# A nanobody on a helical face of a rubrerythrin domain

The surface covered by this nanobody was mostly helical: a hydrophobic patch of methionine, leucine and isoleucine, bordered by small polar and charged side chains. It belongs to a rubrerythrin diiron-binding domain-containing protein from Bacillota. All structures and binding effects described here were computed, and none was measured.

Target sequence: MYGYMTYTVTPAQLLKAMRGEAEARKYYKQLISMAPNEKEADIIEHFYEDETKHLSKFRMLFEMITGKEPELKNIKSPDFGSYVEGIEQALLDELEAYEFYRDIYLSGNNPLVRDIFLEAFTDENEHAAHLNYLYTKEK

Starting nanobody: EVQLVESGGGLVQPGRSLTLSCAASGFTVSKASIGWYRQAPGKQRELVAAIISGLAMYADSVKGRFTISRDNAKNSIYLQMNSLRPEDTALYYCAAIPDSDPDNKYWGQGTQVTVSS

Predicted complex (target, then binder):
């Protein structure tokens, strides 16, 4: 078991993470276009920027681990009827991503993987807090 | 416009050292994942060193011999290559994935390193 593993994240976990980030970027772009004012749009723009950053870092990490470019096909488009519905769904998705990323962080001692996923899961938790604020405000 | 310009390649004897430089413009190197790739004749391009979130990683073939670094003030990326071997002969490329642009990897034009007697 030991001796053949140099990383604490698998290519499959990274692909799942990257798909989630790409889908979240599209999701937040749509929410920004539906936001009722600039203040709420600016809050969501910050989420979009963070998801974009995560995707960039996961891409090069994937290549270092596998020697290959990731293939991300058929990224799902968001499908929600209202801004408030979209905020609630995003909140729940962020909490799920938070747990997924934290489990990767906790699973090993590779310092690069830990730093990348620490940043990612703390960003996701921050997003969840802001999404709950937005949900409460607009519900 | 994103640009990466490598320099510092050349002909060196085995066991010697060489430093490659890469000047970046159009993005901030501290807000990107950056790497050095190489392509030997007849082989696929391979990532040999990267900085992601401020931490360096290396391919096994260069660990302990190569050091990647960046200089945020000069917006530049470096590769220190020590104990060079003939197998390190390749065209070396600087590349980056900016935090703001995950769908695009930007490349320099490459600088040749030749290690021979």
């Amino acid at each position: 078991m030991y001796g053949y593993m140099t990383y604490t994240v698998t290519p499959a976990q990274l692909l799942k993470a990257m798909r989630g980030e790409a889908e979240a970027r599209k999701y937040y772009k749509q929410l920004i276009s539906m936001a009722p004012n600039e203040k709420e749009a600016d809050i969501i723009e910050h989420f979009y920027e963070d998801e974009t950053k995560h995707l960039s870092k996961f891409r090069m990490l994937f290549e270092m681990i596998t020697g290959k470019e990731p293939e991300l096909k058929n990224i799902k488009s968001p499908d929600f009827g209202s801004y408030v519905e979209g905020i609630e769904q995003a909140l729940l998705d962020e909490l799920e991503a938070y747990e997924f990323y934290r489990d990767i962080y906790l699973s090993g001692n590779n310092p690069l993987v830990r730093d990348i996923f620490l940043e990612a899961f703390t960003d996701e938790n921050e997003h969840a807090a802001h999404l709950n604020y937005l949900y409460t405000k607009e519900k | 416009e994103v640009q990466l310009v490598e320099s510092g390649g050349g002909l060196v004897q085995p066991g010697r050292s060489l430093t490659l430089s890469c000047a970046a413009s159009g993005f901030t190197v501290s807000k990107a994942s950056i790497g050095w790739y190489r392509q030997a004749p007849g082989k696929q391009r391979e990532l040999v060193a990267a900085i992601i979130s401020g931490l360096a990683m290396y391919a096994d073939s260069v660990k302990g011999r190569f050091t990647i670094s960046r200089d945020n003030a000069k917006n530049s990326i470096y590769l220190q290559m020590n104990s060079l071997r003939p197998e390190d002969t390749a065209l070396y490329y600087c590349a980056a994935i900016p935090d703001s642009d995950p769908d695009n990897k930007y490349w320099g034009q490459g600088t040749q390193v030749t290690v021979s007697s």

Numbering runs sequentially along each chain and follows no antibody scheme. In the starting model, the binder's Ser33, Ala50, Ile52 and Ile97 surrounded target Met60, while framework residues Tyr37 and Leu47 met target Glu63. CDR2 reached toward target Leu112, and CDR3 lay across the polar stretch from target Thr52 to Arg59.

## Y58R+D99E

Once Y58R+D99E was introduced, the predicted interaction weakened greatly, and the starting design remained the current lead. In CDR3, Asp99 had made backbone hydrogen bonds to target Lys53 and Ser56. Glu99 stayed against Lys53 but traded those bonds for a salt bridge to target Lys57. In CDR2, residue 58 only grazed target Met64, as either tyrosine or arginine. An exposed salt bridge may have been poor compensation, or arginine may have unsettled the nanobody itself.

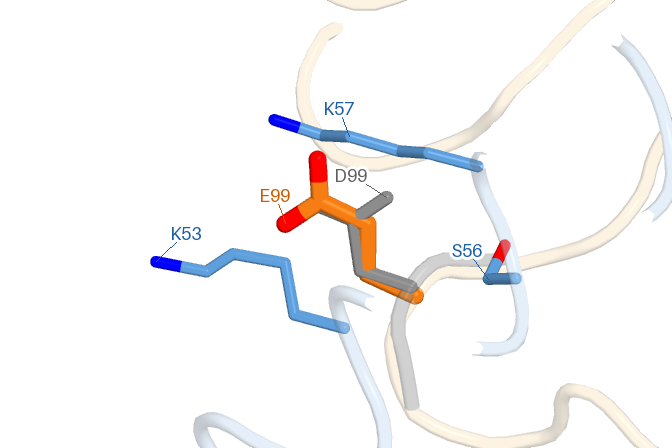
D99E is shown with the old side chain in gray, the new one in orange, and target Lys53, Ser56 and Lys57 in blue. Only one of the repeated predictions is pictured each time, with dashes for its possible hydrogen bonds; the text follows the consensus of the predictions, so the two can differ.

## D99G+P102S

D99G+P102S weakened predicted binding and was dropped. Gly99 lost the aspartate's hold on target Lys53 and Ser56. Binder Pro102 had rested against target Arg25, Thr52, Leu55 and Ser56 and made a backbone hydrogen bond to Arg59, whereas serine hardly reached the surface. The bond from binder Pro98 to target Ser56 also disappeared. Adding a glycine while removing a proline plausibly left CDR3 too loose to sit on the helix.

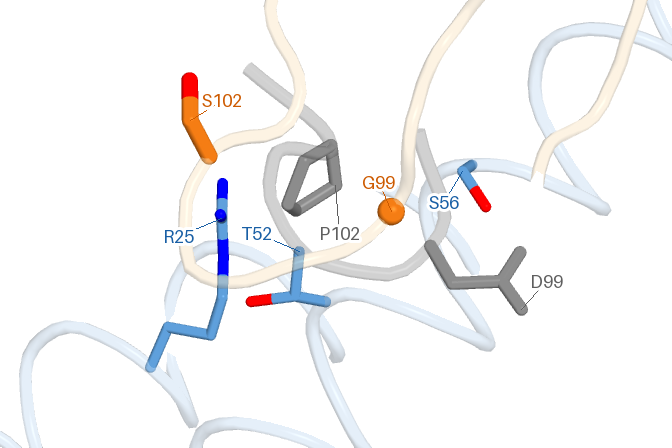
P102S and D99G are shown near target Arg25, Thr52 and Ser56, with the old binder superimposed on the new pose.

## M57G

The computed outcome of M57G was better engagement of the target, and this mutant became the current lead. Met57 in CDR2 had leaned on target Tyr7, Met64 and Leu112, which glycine only skimmed. Binder Asp99 also lost its backbone bond to target Lys53, and binder Pro102 its contact with target Arg25. These losses do not explain the gain, though the long, flexible methionine may have cost more to accommodate than its contacts repaid.

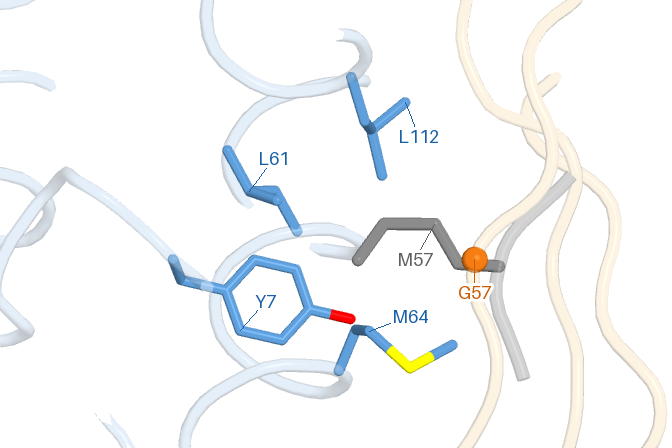
M57G is shown beside target Tyr7, Leu61, Met64 and Leu112.

## L55G+P102A

With L55G+P102A added, the modelled interaction strengthened, and both mutations were carried forward. The binder's Leu55, in CDR2, had covered target Pro111, Leu112 and Asp115, and glycine gave up nearly all of that. In CDR3, Ala102 preserved the proline's contacts with target Thr52, Leu55 and Ser56 and its backbone bond to Arg59. Binder Asp99 regained its backbone bond to target Lys53 but lost the one to Ser56.

A methyl group thus seemed sufficient at binder position 102, and glycine may have relaxed the CDR2 turn. Neither mutation could be credited separately.

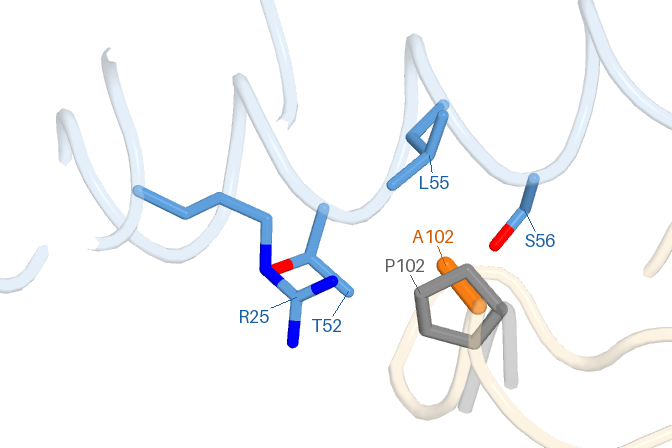
P102A is shown with target Arg25, Thr52, Leu55 and Ser56.

## G55M+D101S

G55M+D101S reduced predicted binding, so the current lead stood. Binder Met55 restored contact with target Pro111 and Leu112, while CDR3 residue 101 stayed at the fringe of target Thr52. As with the preceding mutant, the design with glycine at 55 fared better than the one with a large hydrophobic residue. That suggested the turn preferred glycine, although removing the charge of binder Asp101 could also have mattered.

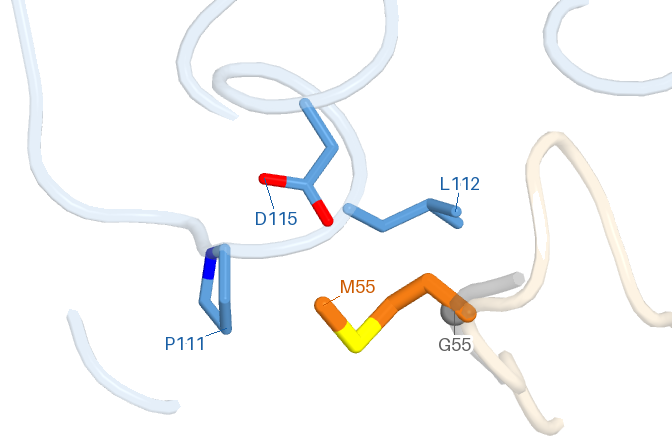
G55M is shown next to target Pro111, Leu112 and Asp115.

## S33A

For S33A, the predicted result was essentially no change, and serine was retained. This CDR1 residue lay against target Met60 as either serine or alanine, and no other contact shifted. The hydroxyl appeared to add little against a nonpolar methionine.

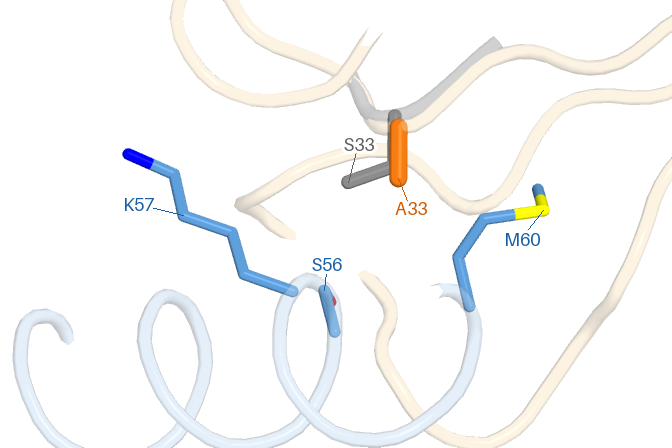
S33A is shown with target Ser56, Lys57 and Met60.

## A50V+D101V

After A50V+D101V, the computed interaction persisted much as before, and the pair was not adopted. In CDR2, Val50 reached target Met64 as well as the Met60 that alanine had touched. Binder Val101 remained peripheral, near target Thr52 and Ser56. Among other shifts, binder Asn104 gained a backbone bond to target Arg59, while binder Ile52 left target Leu112 and binder Pro98 lost its bond to target Ser56. The gains and losses may have cancelled.

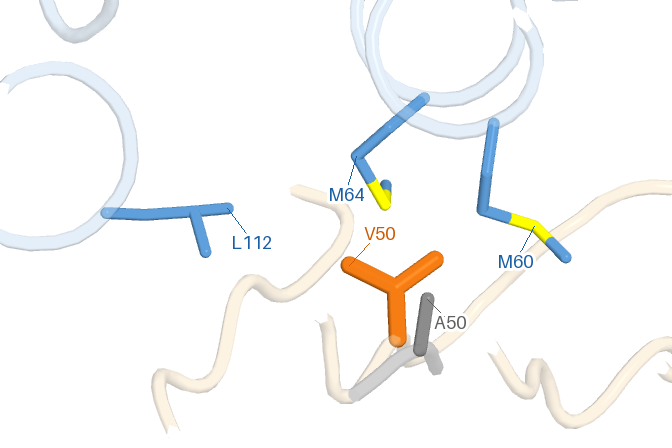
A50V is shown with target Met60, Met64 and Leu112.

## G35N+Y58F

G35N+Y58F sharply weakened predicted binding and was discarded. At the end of CDR1, Asn35 pressed against target Met60, which glycine had scarcely approached. Binder Ala50 shifted from target Met60 to Met64, and binder Ile52 also picked up Met64. Binder Phe58 lacked even the tyrosine's faint contacts with target Tyr7 and Met64.

A polar amide crowding the methionine was a plausible cause. However, both mutants that replaced binder Tyr58 fared very badly, so a structural role for that tyrosine remained possible too.

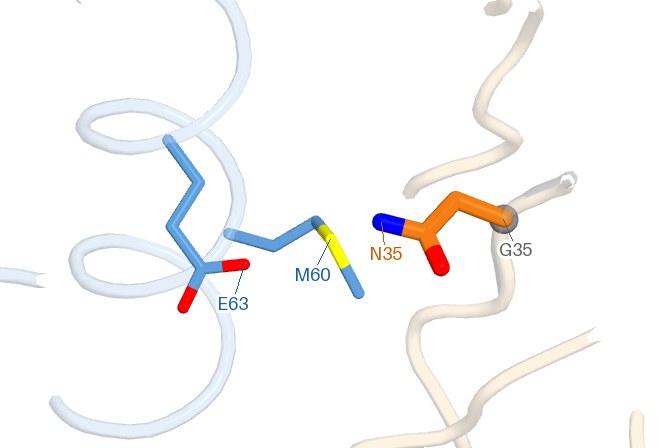
G35N is shown beside target Met60 and Glu63.

## S53G+D99Y

The outcome of S53G+D99Y was an improvement in modelled engagement, making this mutant the current lead. Binder Asp99 had engaged only target Lys53. Tyr99 spread across target Lys53, Ser56 and Lys57 and made a backbone hydrogen bond to Thr52. In CDR2, Gly53 surrendered the serine's hydrogen bonds to target Lys57 and Glu119. Elsewhere, binder Ser33 gained hydrogen bonds to target Ser56 as binder Pro98 lost its own, and framework Leu47 reached target Met60.

An aromatic ring can lie well along the aliphatic stems of lysines, and trimming binder residue 53 may have let target Lys57 accommodate it. The pairing left each mutation's share unresolved.

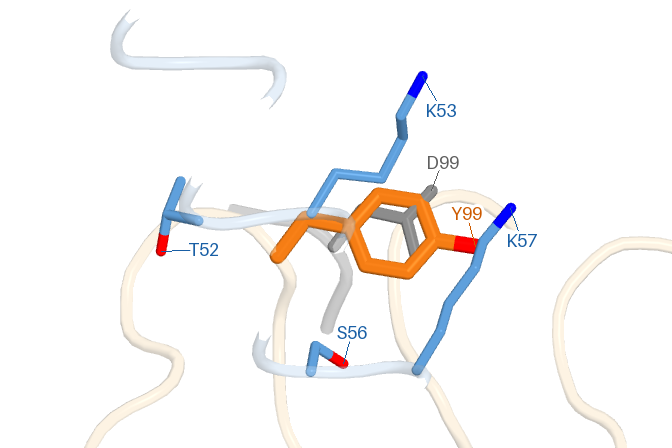
D99Y is shown among target Thr52, Lys53, Ser56 and Lys57.

## I34F+Y99Q

Once I34F+Y99Q was made, the predicted interaction weakened, and the current lead was kept. Of the tyrosine's contacts, binder Gln99 retained only target Lys53. Binder Ser33 lost its hydrogen bonds to target Ser56, while binder Pro98 recovered its bond there. CDR1 residue 34 was marginal to target Met60 before and after. Losing the ring's broad footprint seemed the simplest explanation, though a bulky phenylalanine could also have strained the nanobody's core.

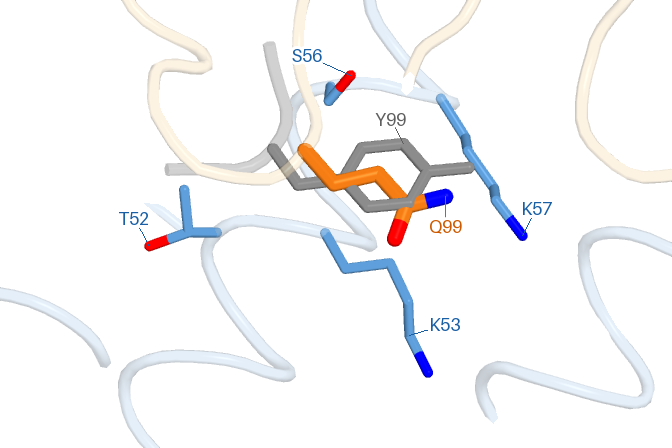
Y99Q is shown among target Thr52, Lys53, Ser56 and Lys57.

## I34V+G57A

I34V+G57A left predicted binding about the same and was not carried forward. Binder Val34, like isoleucine, had little to do with target Met60, while binder Ala57 made firmer contact with target Met64 than glycine had. Read alongside M57G, this suggested that position 57 had room for a methyl group even though methionine was unfavorable.

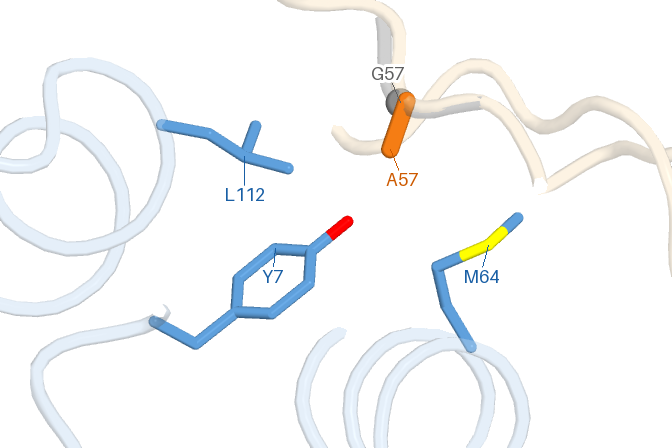
G57A is shown beside target Tyr7, Met64 and Leu112.

## P98Q

The computed effect of P98Q on engagement was negligible, and proline stayed. Either residue at this CDR3 position merely brushed target Ser56. Binder Lys105 moved near the like-charged target Arg59 without an evident penalty. The side chain at 98 probably contributed little to recognition.

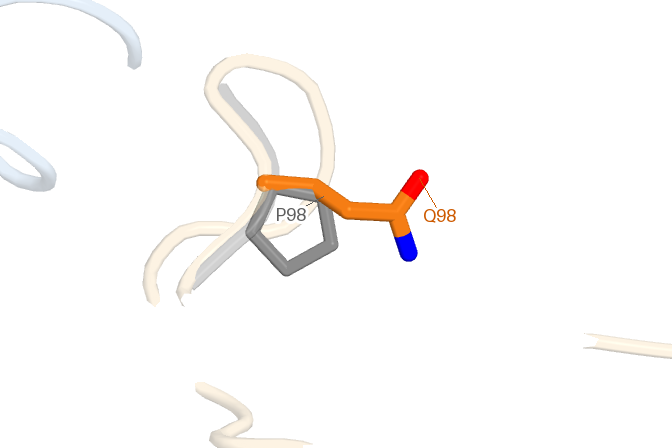
P98Q is shown with no target residue close enough to be drawn.

## A50V

When A50V was introduced alone, the modelled interaction held steady, and the current lead kept alanine. Binder Val50 again added target Met64 to its contact with Met60, this time with no rearrangement elsewhere. The site evidently accepted a slightly larger hydrophobic group without rewarding it.

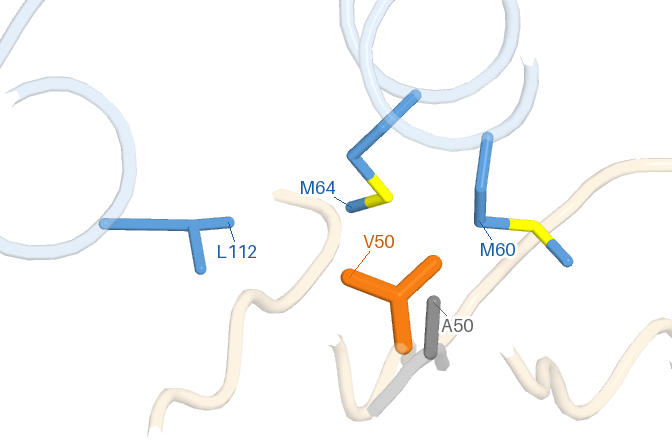
A50V is shown facing target Met60, Met64 and Leu112.

## A32G+I34L

A32G+I34L made no appreciable difference to predicted binding, and neither mutation was kept. In CDR1, residue 32 remained only just within reach of target Ser56, as did residue 34 of target Met60. Both seemed tolerant of conservative changes, as would suit their marginal place in the interface.

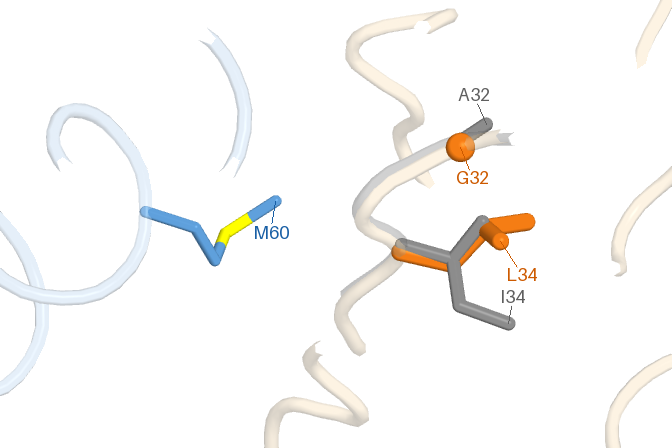
A32G and I34L are shown with target Met60.

## S33A in the Tyr99 background

The outcome of S33A in this background was again no real change in predicted engagement, and serine remained. Binder Ser33 now had hydrogen bonds to lose, to the side chain of target Ser56 and the backbone of Ser56 and Lys57. Alanine removed them but still touched target Met60, and a backbone bond to target Ser56 passed from binder Ile97 to Pro98. The serine's bonds may have done little more than repay the cost of taking its hydroxyl out of water.

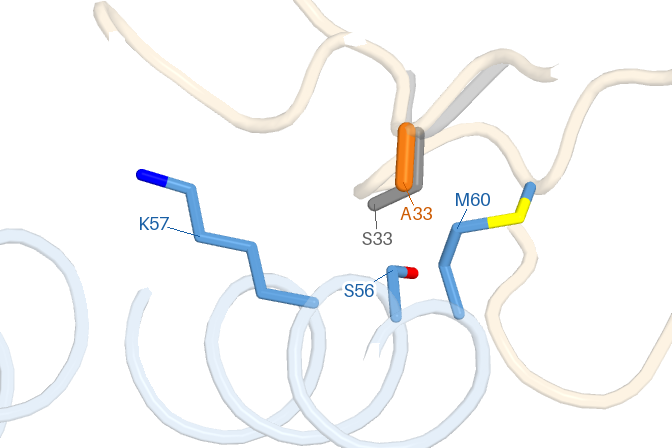
S33A is shown next to target Ser56, Lys57 and Met60.

## I52L+D103S

With I52L+D103S in place, the computed interaction weakened, and the mutant was set aside. In CDR2, Leu52 kept the isoleucine's contacts with target Met60, Leu61, Leu112 and Ile116 but lost Lys57. In CDR3, Ser103 kept the backbone bond to target Arg59 but could not replace the aspartate's salt bridge to target Arg25. Framework Leu47 also slipped off target Met60. The missing charge pair, the altered branching at 52, or both could have been responsible.

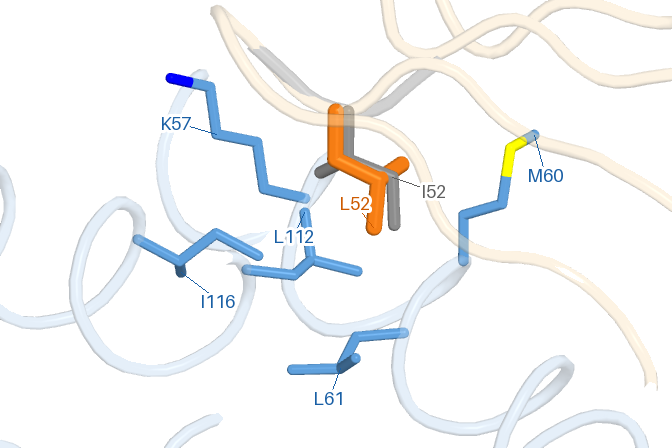
I52L is shown with target Lys57, Met60, Leu61, Leu112 and Ile116.

## The final design and what the target favored

The best design overall carried S53G+L55G+M57G+D99Y+P102A. Its predicted binding was far better than that of the starting nanobody, and its interface was modelled with confidence.

Final nanobody: EVQLVESGGGLVQPGRSLTLSCAASGFTVSKASIGWYRQAPGKQRELVAAIIGGGAGYADSVKGRFTISRDNAKNSIYLQMNSLRPEDTALYYCAAIPYSDADNKYWGQGTQVTVSS

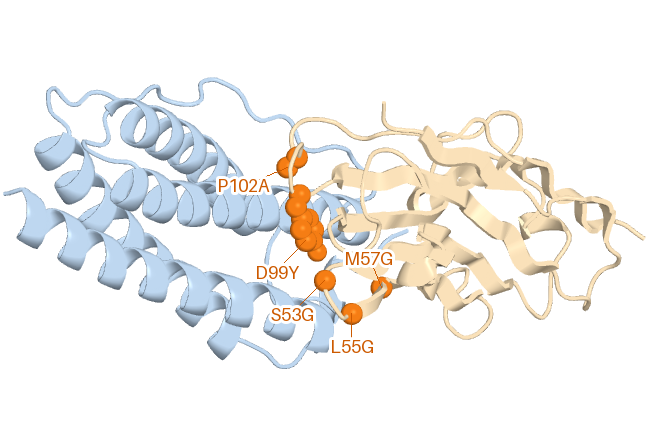
The whole final complex is shown with the target in pale blue, the binder in pale orange, and the side chains that differ from the start as orange spheres.

The predictions favored a compact, largely nonpolar enclosure for target Met60, built from binder Leu47, Ile52 and Ile97 with small residues at 33 and 50. Serine or alanine served at 33, and alanine or valine at 50. Further along the helix, the favored CDR3 placed an aromatic residue at 99 across target Lys53, Ser56 and Lys57, and a small nonpolar residue at 102 whose backbone bonded to target Arg59. At the rim, binder Asp103 paired with target Arg25, binder Lys105 with target Glu63 and Glu69, and binder Tyr37 hydrogen-bonded to Glu63. Binder positions 37, 47, 97 and 105 were never mutated, so their roles rested on the modelled contacts alone.

In CDR2, the predictions favored glycine at 53 and 55 and glycine or alanine at 57, even at the expense of contacts. They argued against long hydrophobic side chains at binder positions 55 and 57, a polar amide at 35, replacing Tyr58, loosening CDR3, and changing Ile52 while removing the acid at 103. Of these cautions, only the one against methionine at 57 came from a single mutation; the rest were inferred from pairs.